# Editing a minibinder against a putative pre-16S rRNA nuclease

The target was a putative pre-16S rRNA nuclease from a Myxococcales bacterium. Its site spanned an arginine-rich helix, the following loop and strand, and a loop near the C-terminus.

Target sequence: MTRYLAVDLGARKTGLAWCGATHLVEALDVVPTAQLSQAIRRWVTDLEIDILVYGLPLRAGKLAGAAKKVRREARLMAAQFELPVEFVDETGTTDEAMQRPGSKGLDARAAALILQRYLDQGPWRPERKTDG

Starting binder, a helical protein of 78 residues: GFPRILRENPGAEPTRLEVLFRRRLRRLRREGRLDREEAEEDIAAFREAMAEIAEREGDEDALEVLEVYIRKLRAVVQ

All structures and binding outcomes here were predictions, with no affinity measurements behind them. Each design was built on the running best and compared with it.

## Val19Pro, Glu57Ile and Tyr69Asp

Val19Pro, Glu57Ile and Tyr69Asp gave a binder predicted to be far looser than the starting design. Val19 had rested against the target's Leu83 and Pro84, Glu57 against its Pro126, and Tyr69 against its Ala79. No reliable binding arrangement emerged. Proline may have distorted helix 2, while aspartate offered a charge where a nonpolar contact had been.

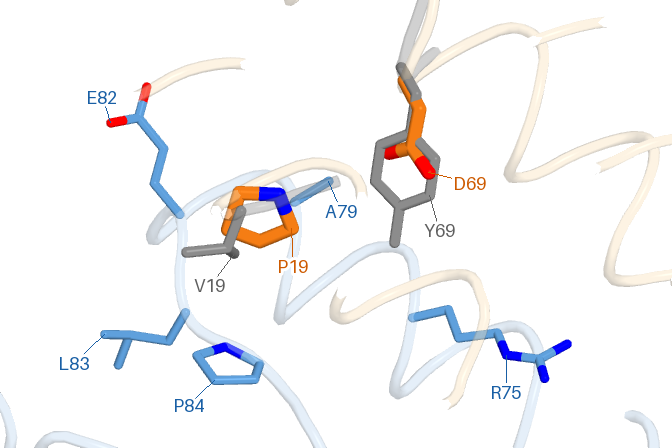
Val19Pro and Tyr69Asp, overlaid on the earlier pose near target Ala79, Leu83 and Pro84, with old side chains gray, new ones orange and target residues blue. Each close-up shows one of several predicted models, with close polar atoms joined by dashes; some don't hold up in repeat predictions, and the text doesn't count them.

## Leu17Pro and Asp61Ser

The computed outcome of Leu17Pro and Asp61Ser was a large loss of binding. Ser61, like the aspartate, lay against the target's Arg72. The binder shifted, however, and its Glu13 lost hold of target Arg75 and Phe87. Leu17 had no lasting target contact, but proline cannot donate a backbone hydrogen bond and may have bent helix 2.

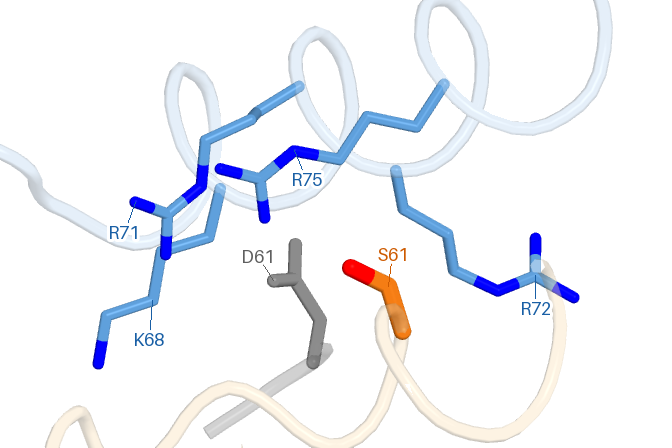
Asp61Ser beside target Arg71, Arg72 and Arg75.

## Glu55Tyr, Glu60Trp and Val68Gln

What Glu55Tyr, Glu60Trp and Val68Gln produced was much weaker predicted binding. Binder positions 55 and 60 stayed off the interface, and Gln68, like valine, only grazed the target's Leu76 and Ala79. Binder Lys72 lost contact with Ala79. A polar amide may have suited this nonpolar patch poorly, though the contacts explained little.

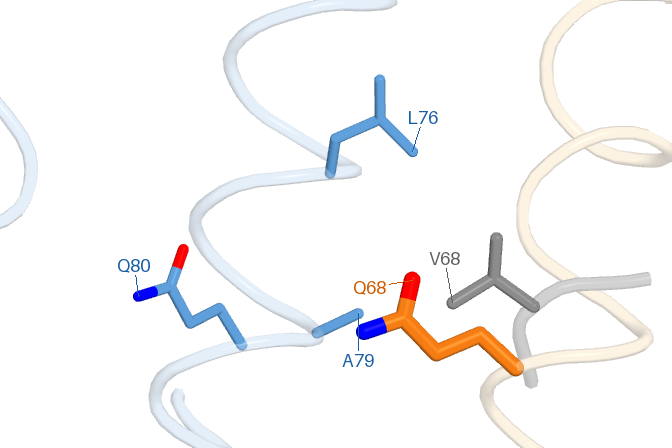
Val68Gln beside target Leu76, Ala79 and Gln80.

## Glu13Trp and Glu64Gln

Glu13Trp and Glu64Gln had the consequence of greatly weakened binding in the prediction, with no dependable pose. Glu13, in the loop before helix 2, had formed a salt bridge with the target's Arg75, and Glu64, in helix 4, with its Arg72. Neither neutral replacement could supply that charge pairing.

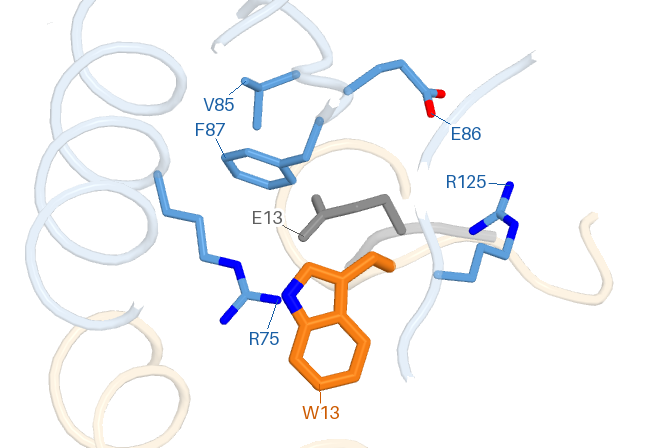
Glu13Trp near target Arg75, Phe87 and Arg125.

## Glu13Leu, Arg26Gln and Glu64Ala

With Glu13Leu, Arg26Gln and Glu64Ala, the binder was predicted to hold the target far less firmly. Its placement was again uncertain. The same glutamates were gone, along with Arg26's salt bridge to target Glu82, suggesting that lost charge pairing mattered more than tryptophan's bulk.

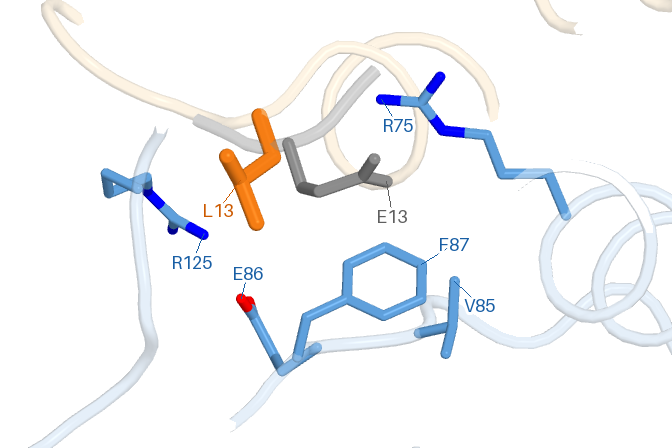
Glu13Leu, overlaid on the earlier pose near target Arg75 and Phe87.

## Arg16Glu and Asp59His

The design with Arg16Glu and Asp59His was computed to be much looser than the running best. His59, in the loop before helix 4, replaced aspartate's salt bridges to target Arg71 and Arg75 with hydrogen bonds. Glu16 leaned on the target's Pro84 but approached its like-charged Glu86. Either electrostatic change could have been costly.

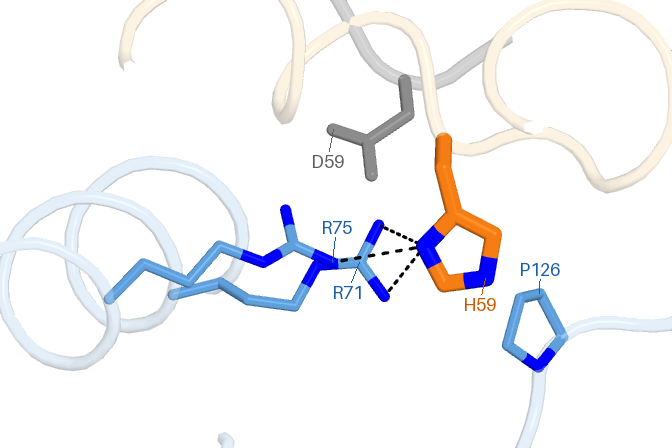
Asp59His beside target Arg71, Arg75 and Pro126.

## Glu55Gln and Val68Ala

Glu55Gln and Val68Ala gave a binder expected to be far looser. Position 55 remained away from the target. Alanine gave up valine's light touch on target Leu76 and Ala79, and the neighboring binder Val65 lost Leu76 too, so the smaller side chain may have left this patch underfilled.

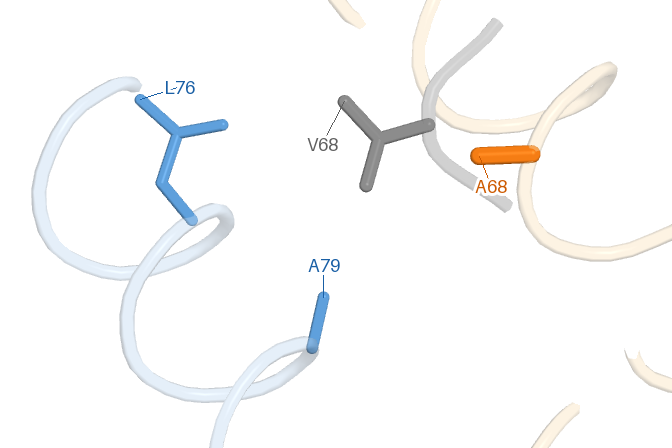
Val68Ala beside target Leu76 and Ala79.

## Ala12Ile and Glu60Gln

The outcome of Ala12Ile and Glu60Gln was no real change in predicted binding. Loop residue 12 still only brushed the target's Arg125, and position 60 made no lasting contact. A new salt bridge from binder Arg16 to target Glu86 brought no evident benefit. The starting design remained the running best.

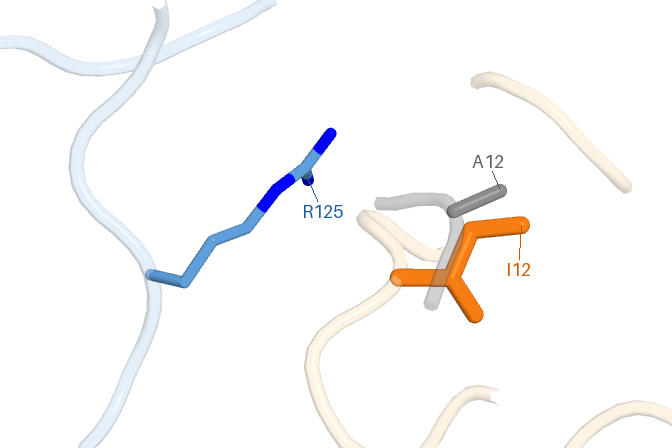
Ala12Ile beside target Arg125.

## Arg26Lys and Leu28Arg

What Arg26Lys and Leu28Arg produced was tighter modelled binding, and both were carried forward. Lysine preserved the positive charge and salt bridge from helix 2 to the target's Glu82, while position 28 stayed off the interface. The contacts did not account for the gain.

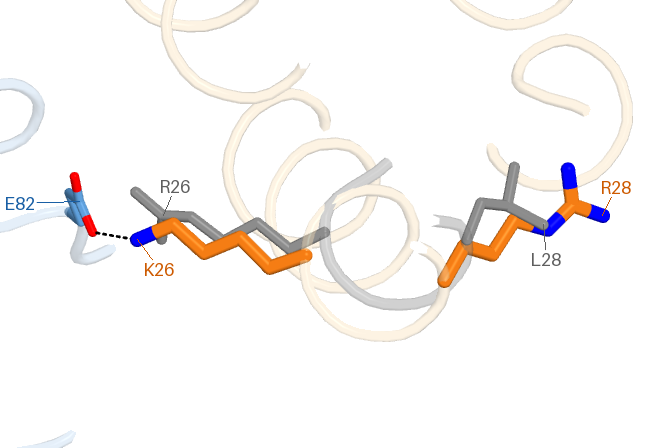
Arg26Lys and Leu28Arg, with target Glu82.

## Arg22Leu and Tyr69Phe

The predicted consequence of Arg22Leu and Tyr69Phe was strengthened binding, and both were kept. Leu22 lay against the target's Glu82 without arginine's salt bridge, leaving Lys26 to pair with the charge. Phe69 still covered target Ala79, which binder Val68 now also met fully. Closer nonpolar packing may have outweighed the lost bridge.

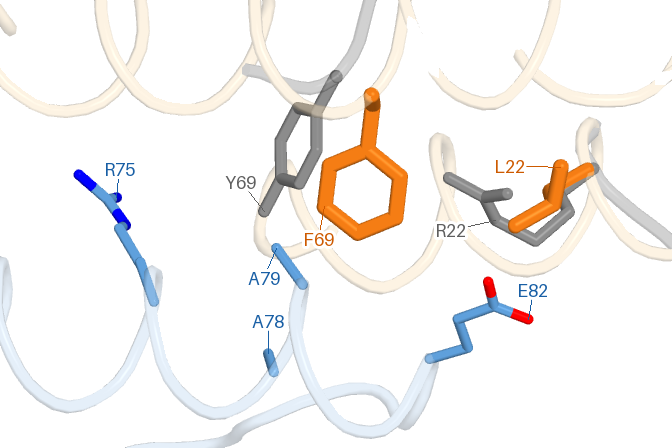
Tyr69Phe and Arg22Leu near target Ala79 and Glu82.

## Leu22Ile, Asp61Thr and Val65Ala

With Leu22Ile, Asp61Thr and Val65Ala, the modelled binder held the target much less firmly. Ile22 and Thr61 kept their respective contacts with target Glu82 and Arg72. Ala65 still reached the target's Arg75 but no longer its Leu76, and binder Val68 drew away from Ala79. Thinner packing along helix 4 was a plausible cause.

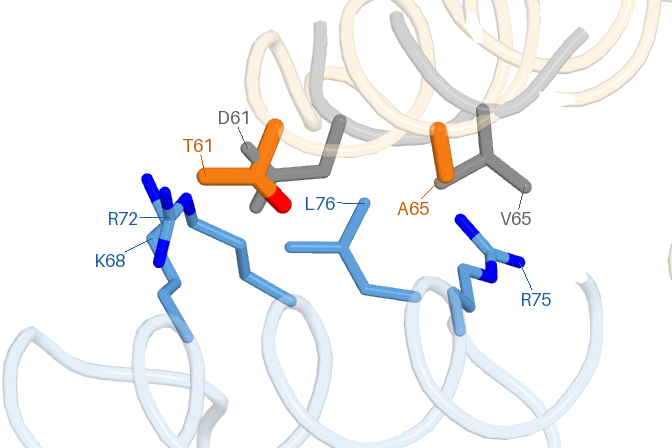
Val65Ala and Asp61Thr near target Arg72, Arg75 and Leu76.

## Glu52Arg and Ile70Val

The design with Glu52Arg and Ile70Val was predicted to be on par with the running best, and was not adopted. Neither position, in helices 3 and 4 respectively, engaged the target before or after, which probably explained why even a charge reversal was tolerated.

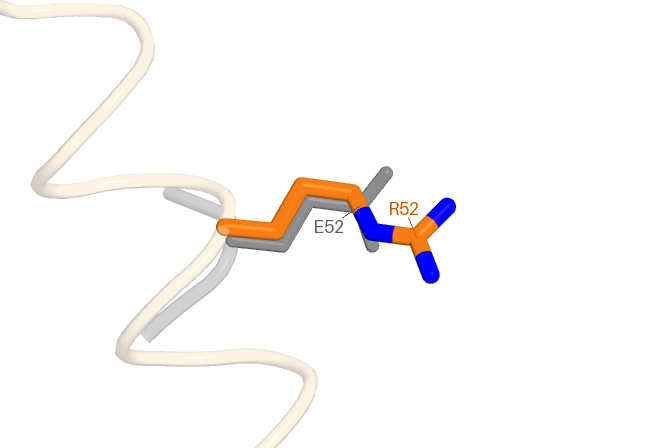
Glu52Arg, with no target residue close enough to be drawn.

## Glu13Ala and Arg23Ala

Glu13Ala and Arg23Ala gave a binder predicted to be far looser. Ala13 lost the salt bridge to target Arg75 and the contact with Phe87, while Ala23 gave up a faint contact with the target's Glu82 loop. Binder Thr15 also left target Arg75 and Ala78, suggesting that Glu13 had helped seat its neighbor.

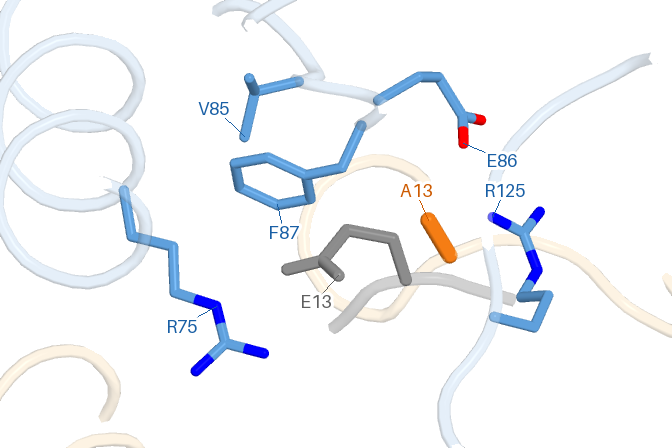
Glu13Ala near target Arg75, Val85 and Phe87.

## Glu13Gln and Phe69Leu

The expected outcome of Glu13Gln and Phe69Leu was a large loss of binding. Leu69 maintained contact with the target's Ala79. Gln13, similar to glutamate in size but uncharged, no longer paired with target Arg75, and binder Gly11 lost its backbone hydrogen bond to target Arg125. Charge again seemed important at position 13.

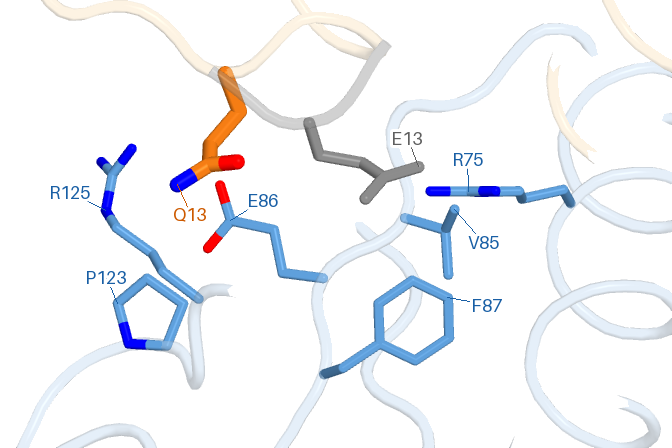
Glu13Gln near target Arg75, Glu86 and Arg125.

## Phe2Leu, Asp61Ser and Val68Ile

What Phe2Leu, Asp61Ser and Val68Ile produced was tighter predicted binding, and all were carried forward. Ser61 stayed against the target's Arg72 and added a hydrogen bond to its Arg75. Ile68 only skimmed target Leu76 and Ala79, and position 2 remained off the interface. No edit could be credited alone, but serine's acceptance here implicated Leu17Pro in the earlier loss.

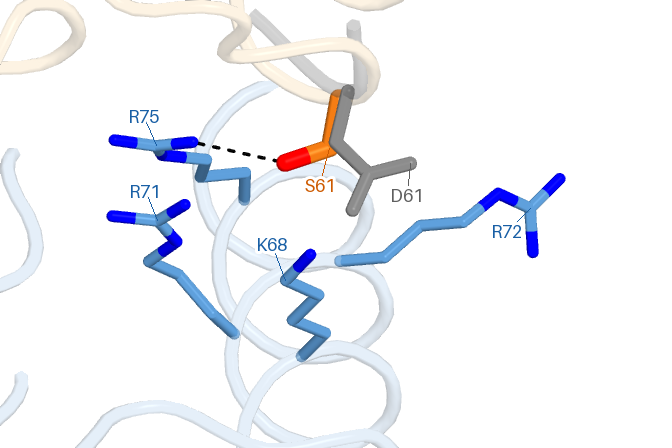
Asp61Ser beside target Arg71, Arg72 and Arg75.

## Glu13Tyr and Val65Pro

The computed consequence of Glu13Tyr and Val65Pro was greatly weakened binding. Tyr13 lay against target Glu86, Pro123 and Arg125 instead of pairing with Arg75. Pro65 kept valine's contacts but may have disturbed helix 4, where Ser61 lost its hydrogen bond to the same arginine.

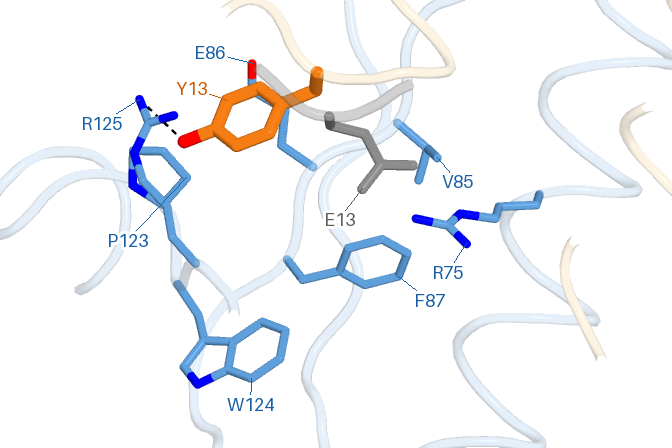
Glu13Tyr near target Arg75, Glu86, Pro123 and Arg125.

## The final design

The overall best carried Phe2Leu, Arg22Leu, Arg26Lys, Leu28Arg, Asp61Ser, Val68Ile and Tyr69Phe. It was predicted to bind far better than the start, through a confidently modelled interface.

Final sequence: GLPRILRENPGAEPTRLEVLFLRRLKRRRREGRLDREEAEEDIAAFREAMAEIAEREGDESALEVLEIFIRKLRAVVQ

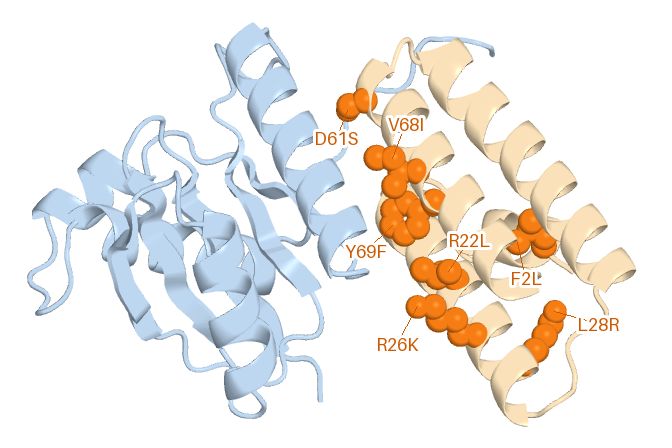
The final complex, with the target pale blue, the binder pale orange and side chains that differ from the start as orange spheres.

## What this target wants from a binder

The predictions favored acidic side chains at binder positions 13, 59 and 64, facing the target's Arg71, Arg72 and Arg75, with serine at 61 as a hydrogen-bond partner. Glu13 had the strongest support: every replacement accompanied a large predicted loss, although none was tested alone.

Target Glu82 was best met by a positive residue at binder position 26, with Leu22 and Lys72 alongside. Binder Thr15 hydrogen-bonded to the backbone of target Val85, and binder Val19 covered target Leu83 and Pro84. The target's Leu76 and Ala79 suited nonpolar binder residues: valine at 65, valine or isoleucine at 68, and phenylalanine at 69.

The predictions argued against neutralizing the arginine-facing acids, placing an acid near target Glu86, putting smaller or more polar side chains over the nonpolar patch, and introducing proline into the binding helices.